# Reading a nanobody interface with a bacterial DUF4280 protein

The target is a bacterial DUF4280 domain-containing protein.

Target sequence: MSLAVVGETSVLQCSFGATPSPLIVLPDRTVMAESMLMGNILDFIPIANIEPFGMCRSKQNPAVRAAMAASGGAVQTAPCVPATVTPWISGALTVMVMGAPAIDQTAMLMCTWAGIIRIVEPGEFTVMVP

Starting nanobody: QVQLVESGGGMVQPGGSLRLSCAASGFTGSDLSTHWVRRAPGKGPEWVSTINASGDSTYYADSVKGRFTISRDNAKNTLYLQMNSLKPEDTALYYCAKSVLYSGGGYYVRVYWGQGTQVTVSS

A model of the two together, with the target as the first chain:
């Protein structure tokens, strides 16, 4: 049992990102927790669902490597462009939102540049999913 | 009281232009990203464009690249969408959304939505 993740108030964090970001859930659904739309594992599209996490410090990010090369190592970050190309891995496999599993607080999302995106705040505190 | 108010919608012929505005007021947190999302009649919402707080990173859906330009005026707390070469397929209710970061004892993030402004492209 874990809390459902919603748009508007959820807080995401990337292991290589400088700042947190919300999950953007587009209003294509009616399933809600505390009057906010519930996310599902398909809410992983770069920019449209997953906002940048400020500056990225992953050395696997080509933009970071380019910034390091251009600065002789003085700059070791670049603006985040989330490289999320696969759905969320969620613990809530049996609860469906728009035909896909809901995102719960235990969910993780992988970035191609080796970042792990986690749920810091689910955005609501009353709806549990098994 | 926080508020987002879209304006600038209207009727225009194919090939025409419109400029949408989204005025923000009452916000005390720090801006993250701001967005345009549209909903065509009988369809689900479609993300259109995003701009970061400083205005130096912009992003567009493939369907609008080269025709739409997102911008912001931080002095006026206003987001813009310049829409050129409009097509009947661009007919939709256009919403702005704003992601805001609050700090004070921890970090909180919230996304706010406006009410929308209608754009109709027809001859």
């Amino acid at each position: 049992m874990s809390l459902a993740v919603v748009g508007e108030t959820s807080v995401l964090q990337c292991s290589f990102g400088a700042t947190p970001s919300p999950l953007i859930v587009l209003p294509d659904r009616t399933v809600m927790a505390e009057s906010m739309l519930m996310g599902n594992i398909l809410d992983f599209i770069p920019i449209a669902n997953i906002e940048p996490f400020g500056m990225c410090r992953s050395k696997q990010n080509p933009a970071v490597r380019a910034a390091m090369a251009a600065s002789g190592g003085a700059v070791q970050t670049a603006p985040c462009v989330p490289a999320t190309v696969t759905p969320w891995i969620s613990g809530a496999l049996t609860v469906m939102v728009m035909g896909a599993p809901a995102i719960d607080q235990t969910a993780m999302l992988m970035c191609t540049w080796a970042g792990i995106i986690r749920i810091v705040e689910p955005g609501e505190f009353t709806v549990m999913v098994p | 009281q926080v508020q987002l108010v879209e304006s600038g919608g209207g009727m225009v012929q194919p090939g025409g232009s419109l400029r949408l505005s989204c005025a923000a007021s009452g916000f005390t947190g720090s801006d993250l990203s701001t967005h345009w999302v549209r909903r065509a009649p009988g369809k689900g919402p479609e993300w259109v464009s995003t701009i970061n707080a400083s205005g130096d990173s912009t992003y567009y859906a493939d369907s609008v690249k080269g025709r739409f330009t997102i911008s912001r005026d931080n002095a006026k707390n206003t987001l813009y969408l310049q829409m050129n070469s409009l097509k009947p397929e661009d007919t939709a209710l256009y919403y702005c959304a704003k992601s805001v970061l609050y700090s004070g004892g921890g970090y909180y993030v919230r996304v706010y939505w406006g009410q929308g402004t209608q754009v109709t492209v027809s001859s």

Every structure and change in binding below is a computed prediction, not a measurement.

## Contacts from the three CDRs

The predicted effect of Y107→P in the binder (numbered sequentially along each chain) is that binding gets neither stronger nor weaker. Y107, in CDR3, rests against target P20, whereas proline only grazes target V11 and P20. The aromatic ring seems dispensable, but nothing is gained, so the starting design remains the incumbent, the best so far.

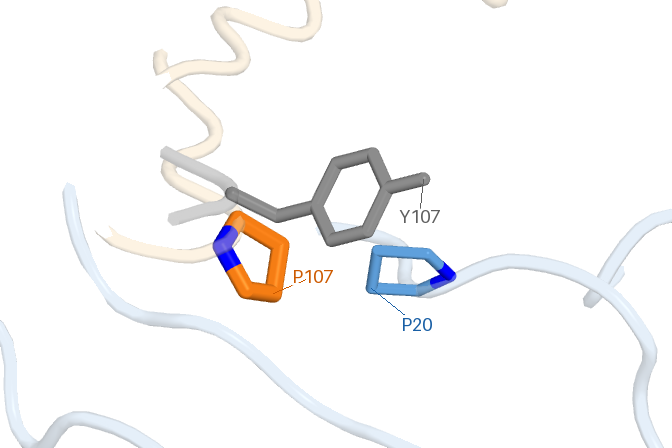
Y107→P beside target P20, with the old side chain in gray, the new one in orange and the target in blue. Here and below, any dashes link polar atoms that lie close in one sampled model; the discussion ignores those that don't recur across predictions.

When you put Y59→Q into the binder, predicted affinity falls sharply. This CDR2 tyrosine lies against target I47, and with glutamine the complex can no longer be modelled reliably. A flexible polar amide is probably a poor substitute for a broad ring over an aliphatic side chain.

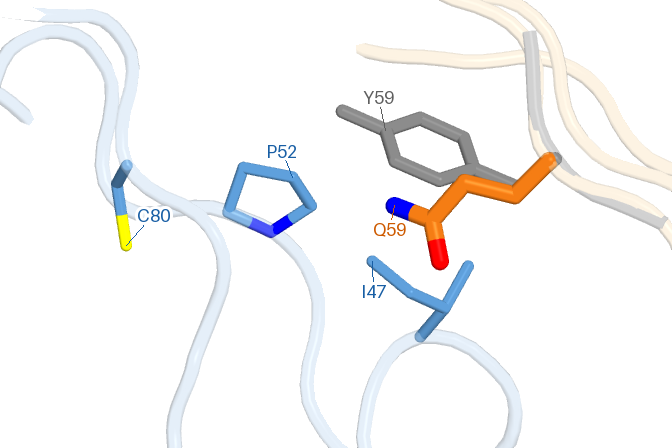
Y59→Q laid onto the incumbent's pose, with target I47, P52 and C80.

Carrying R110→I, the binder is expected to attach far less firmly. R110 in CDR3 leans on target T9, while the mutant has no dependable placement. A long side chain with a charged tip may suit this polar spot better than a branched, greasy one, though that contact hardly explains so large a loss.

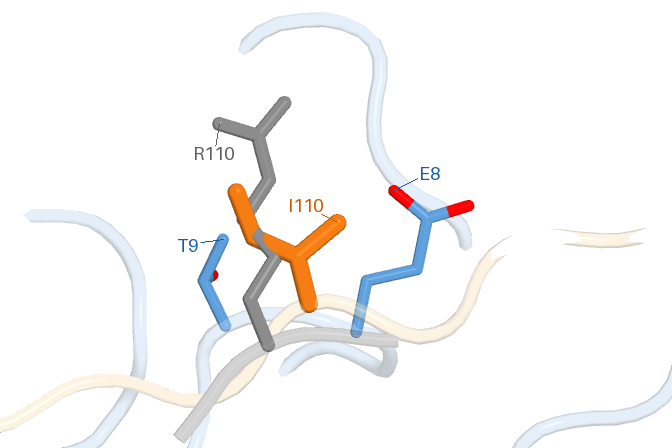
R110→I beside target E8 and T9.

The predicted effect of Y59→A/L101→Y is much weaker binding. Alanine strips away the ring covering target I47, and tyrosine adds bulk where CDR3's L101 meets target P20. No convincing binding mode emerges. Given Y59→Q, losing the ring could be enough, but the two swaps can't be separated.

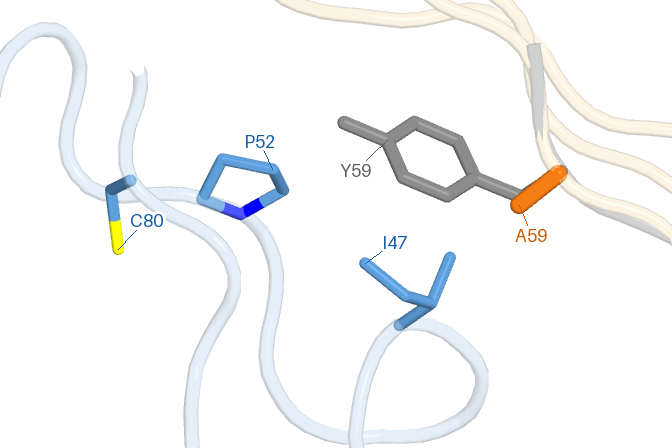
Y59→A laid onto the incumbent's pose, with target I47, P52 and C80.

Put H35→G into the binder and computed affinity drops steeply. H35 in CDR1 both presses against target E51 and hydrogen-bonds to it. Glycine has no side chain for either job, which plausibly explains why the mutant's position on the target becomes uncertain.

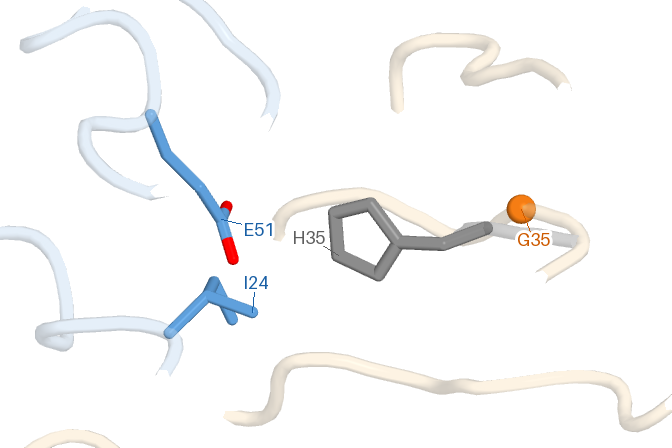
H35→G laid onto the incumbent's pose, with target I24 and E51.

With S99→R/Y107→M, the binder is predicted to hold on much less firmly. S99 in CDR3 tucks against target P22 and hydrogen-bonds to target E51, while binder Y107 covers target P20. The mutant can't be placed with confidence. Arginine might complement the glutamate's charge, but it may be too big for the space. Since position 107 tolerates proline, I suspect the arginine, though it isn't tested alone.

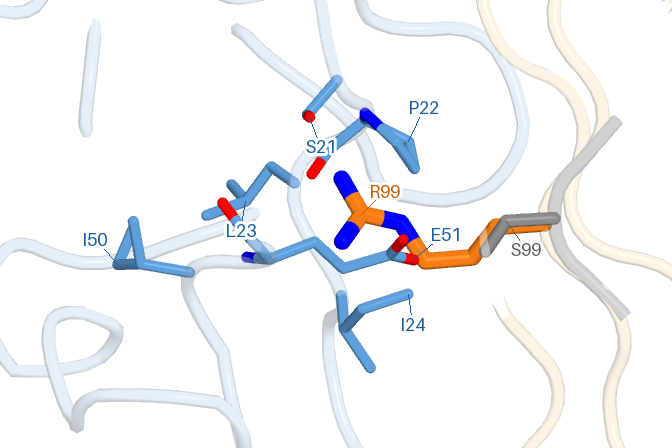
S99→R laid onto the incumbent's pose, with target residues including P22, I24 and E51.

Y59→R/S99→G is expected to make binding far weaker. The pair removes both the ring on target I47 and the hydroxyl that bonds to target E51, leaving no trustworthy model of the complex. Either loss could be responsible. The starting design is still the incumbent.

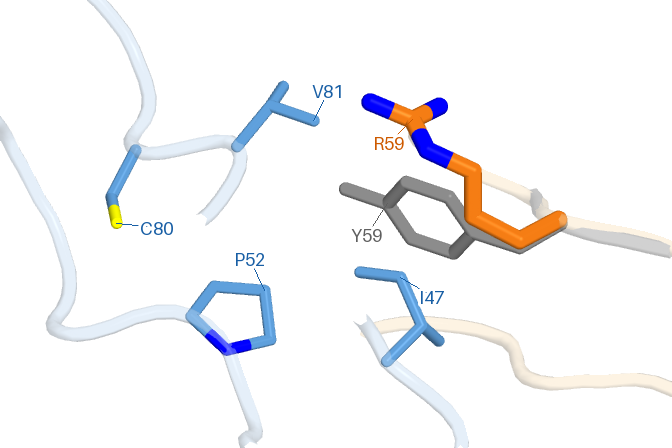
Y59→R laid onto the incumbent's pose, with target I47, P52, C80 and V81.

## CDR3 positions 108 and 109

When you put Y108→I into the binder, predicted affinity rises. Neither residue keeps up a contact with the target, so the contacts don't explain the gain. A β-branched side chain might favor a useful CDR3 shape, but that is a guess. This mutant becomes the incumbent.

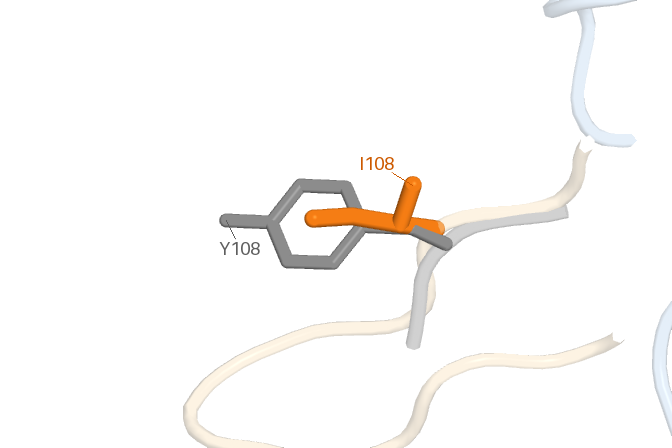
Y108→I, with no target residue near enough to draw.

Carrying V109→A as well, the binder is expected to attach more firmly. Valine touches target V11 and P22, and alanine keeps only P22. Elsewhere, binder L32 now reaches target S21, and binder H35 takes over from V111 against target I24. The smaller side chain may let CDR1 settle closer. The incumbent now carries Y108→I/V109→A.

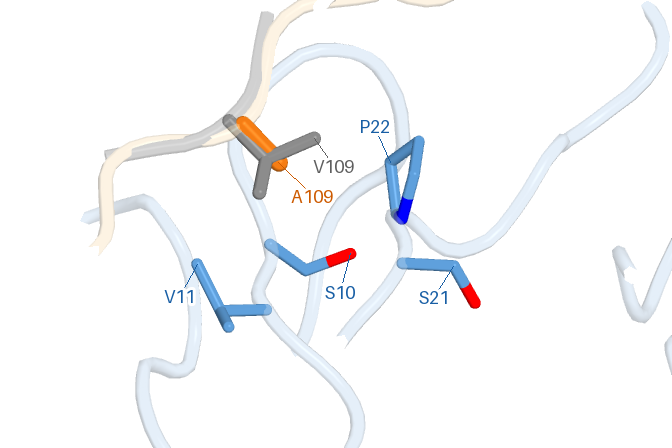
V109→A among target S10, V11, S21 and P22.

## CDR2 opposite target I47

The predicted effect of T50→V is weaker binding. Both residues sit against target I47, and they have nearly the same shape, with a methyl replacing the hydroxyl. You might expect that to suit an isoleucine partner, but no new contact appears and the loss has no obvious cause.

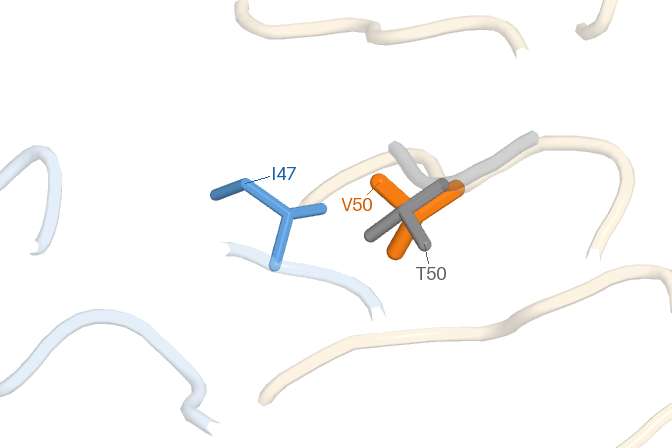
T50→V beside target I47.

Put in T50→I instead, and modelled affinity again falls below the incumbent's. Isoleucine still meets target I47, while the contact with target I24 passes from binder H35 back to V111. Together, these mutants suggest that a branched hydrocarbon is a poor fit here. Neither is kept.

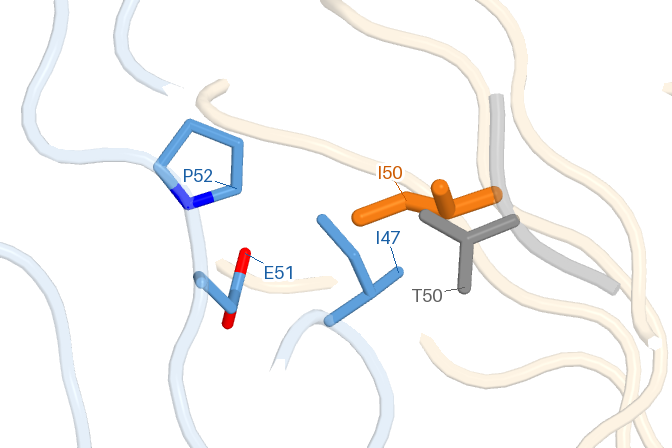
T50→I with target I47, E51 and P52.

## CDR3 along target E8 and P22

Carrying V111→Y, the binder is predicted to attach far less firmly. V111 nestles against target E8 and P22 and makes a backbone-to-backbone hydrogen bond with E8. Tyrosine keeps all that, reaches target G7 and I24, and adds hydrogen bonds to the backbone of target E8 and V25. Binder A109 also picks up target S21.

However, binder L32 leaves target S21 and binder H35 leaves target I24, undoing the contacts that arrived with V109→A. The big ring may prop CDR1 away, so a residue can look better locally while the design as a whole suffers.

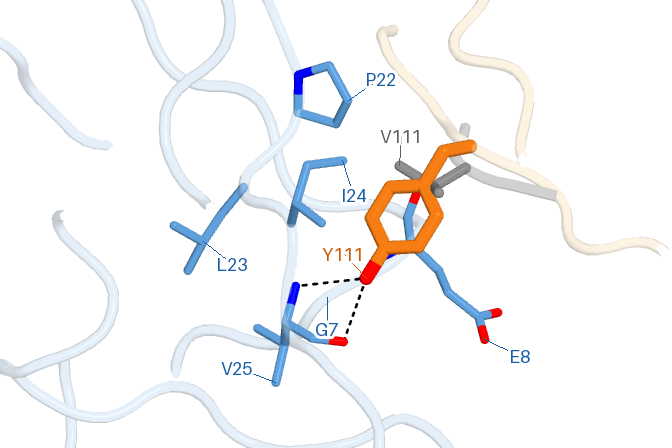
V111→Y with target G7, E8 and P22 through V25.

The computed effect of T34→S/A109→G is much weaker binding. Position 34 in CDR1 has no lasting target contact either way. Glycine at 109 trades alanine's packing on target P22 for glancing contacts with that proline and target E8 through V11. Binder R110 gains a backbone hydrogen bond with target E8, but binder H35 stops packing against target E51. Glycine may loosen the loop too much, though T34→S could share the blame.

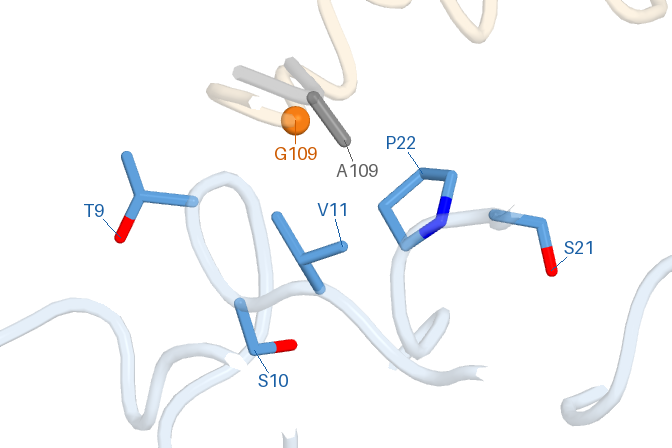
A109→G among target T9, S10, V11, S21 and P22.

## Around target E51

When you put S99→E into the binder, predicted affinity plunges. The serine's fit against target P22 and hydrogen bond to target E51 give way to a complex too uncertain to interpret. A longer, negatively charged side chain beside that glutamate probably brings both crowding and repulsion.

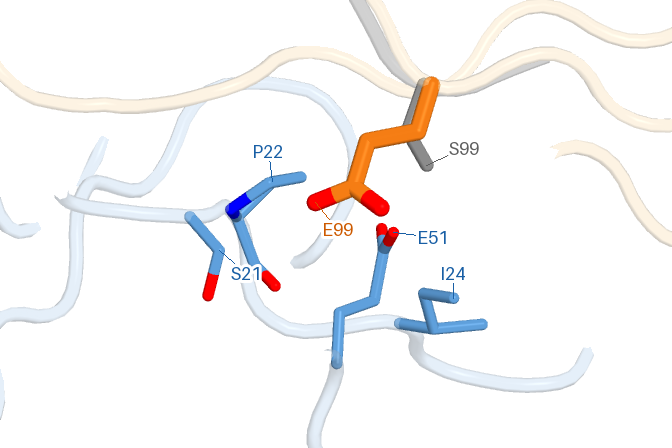
S99→E laid onto the incumbent's pose, with target S21, P22, I24 and E51.

With S99→G alone, the binder is expected to grip far less firmly. Glycine gives up serine's contacts with target P22 and E51. In CDR1, L32 shifts from target S21 to those two residues and S33 gains a backbone hydrogen bond to E51, while H35 loses its packing there. That rearrangement doesn't compensate, which suggests position 99 needs the hydroxyl as well as small size.

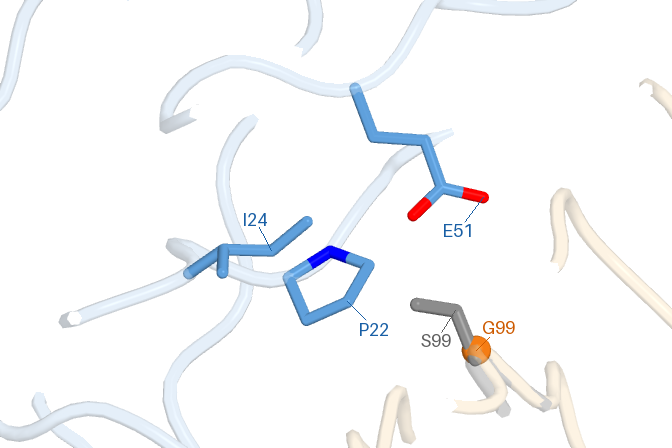
S99→G with target P22, I24 and E51.

H35→I/R110→L is predicted to weaken binding. Isoleucine at 35 keeps target I24 but loses E51, and leucine at 110 only brushes target E8 and T9, where arginine rests firmly on T9. New nonpolar contacts from binder L32, Y107 and V111 to target P22, V11 and I24, respectively, don't make up the difference. Both swaps put hydrocarbon opposite polar residues, and either could be costly. The incumbent remains Y108→I/V109→A.

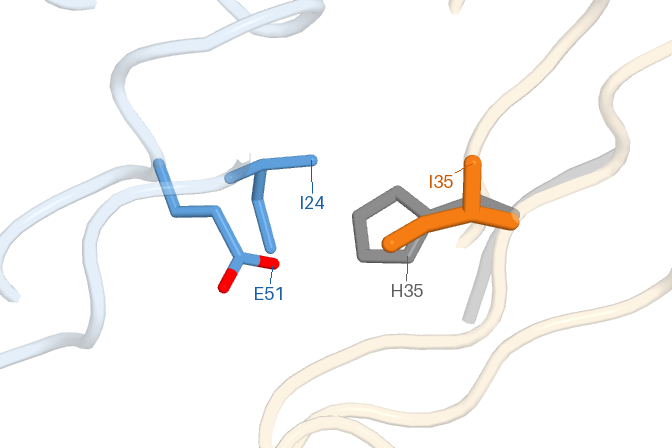
H35→I with target I24 and E51.

When you put L32→I/T50→A into the binder, computed affinity rises. Isoleucine at 32 keeps target S21 and adds E51, while alanine at 50 nearly lets go of target I47. Binder H35 shifts its packing from target E51 to I47, though it still hydrogen-bonds to E51, and framework W47 loses target I47. Binder S99 and V111 gain packing on target E51 and I24, respectively. Trimming position 50 may make room for H35 while I32 covers the glutamate, but neither swap can claim the credit alone. This mutant becomes the incumbent.

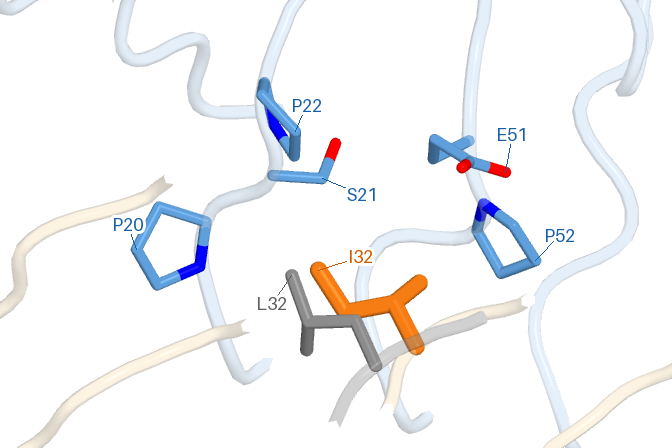
L32→I with target P20, S21, P22, E51 and P52.

## The whole interface

The best design overall carries L32→I/T50→A/Y108→I/V109→A. It is predicted to bind far better than the start, with a confidently modelled interface.

Final sequence: QVQLVESGGGMVQPGGSLRLSCAASGFTGSDISTHWVRRAPGKGPEWVSAINASGDSTYYADSVKGRFTISRDNAKNTLYLQMNSLKPEDTALYYCAKSVLYSGGGYIARVYWGQGTQVTVSS

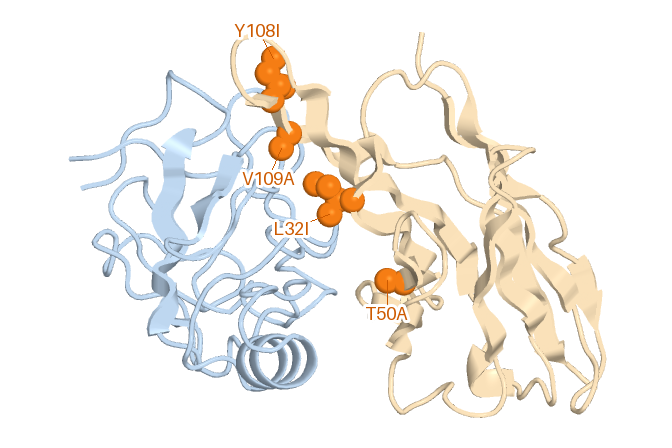
The final complex, with the target in pale blue, the binder in pale orange and the changed side chains as orange spheres.

The predictions favor a binder that surrounds target E51 with hydrogen-bonding side chains, here S33, H35 and S99. Around that polar center, they favor an aromatic ring at 59 against target I47, arginine at 110 beside target T9, and a compact valine at 111, whose backbone pairs with target E8. Framework V37, R39, P45 and W113 meet target L26 through D28, and framework W47 meets target A48, though none of these is varied.

The predicted gains come from modest nonpolar side chains: alanine at 109 against target P22, isoleucine at 108 despite its lack of steady contact, and isoleucine at 32 paired with alanine at 50. Position 107 can do without its aromatic ring. The swaps to avoid are glycine at 35 or 99, long charged residues at 99, a bulky ring at 111, and branched hydrocarbons at 50 or 110.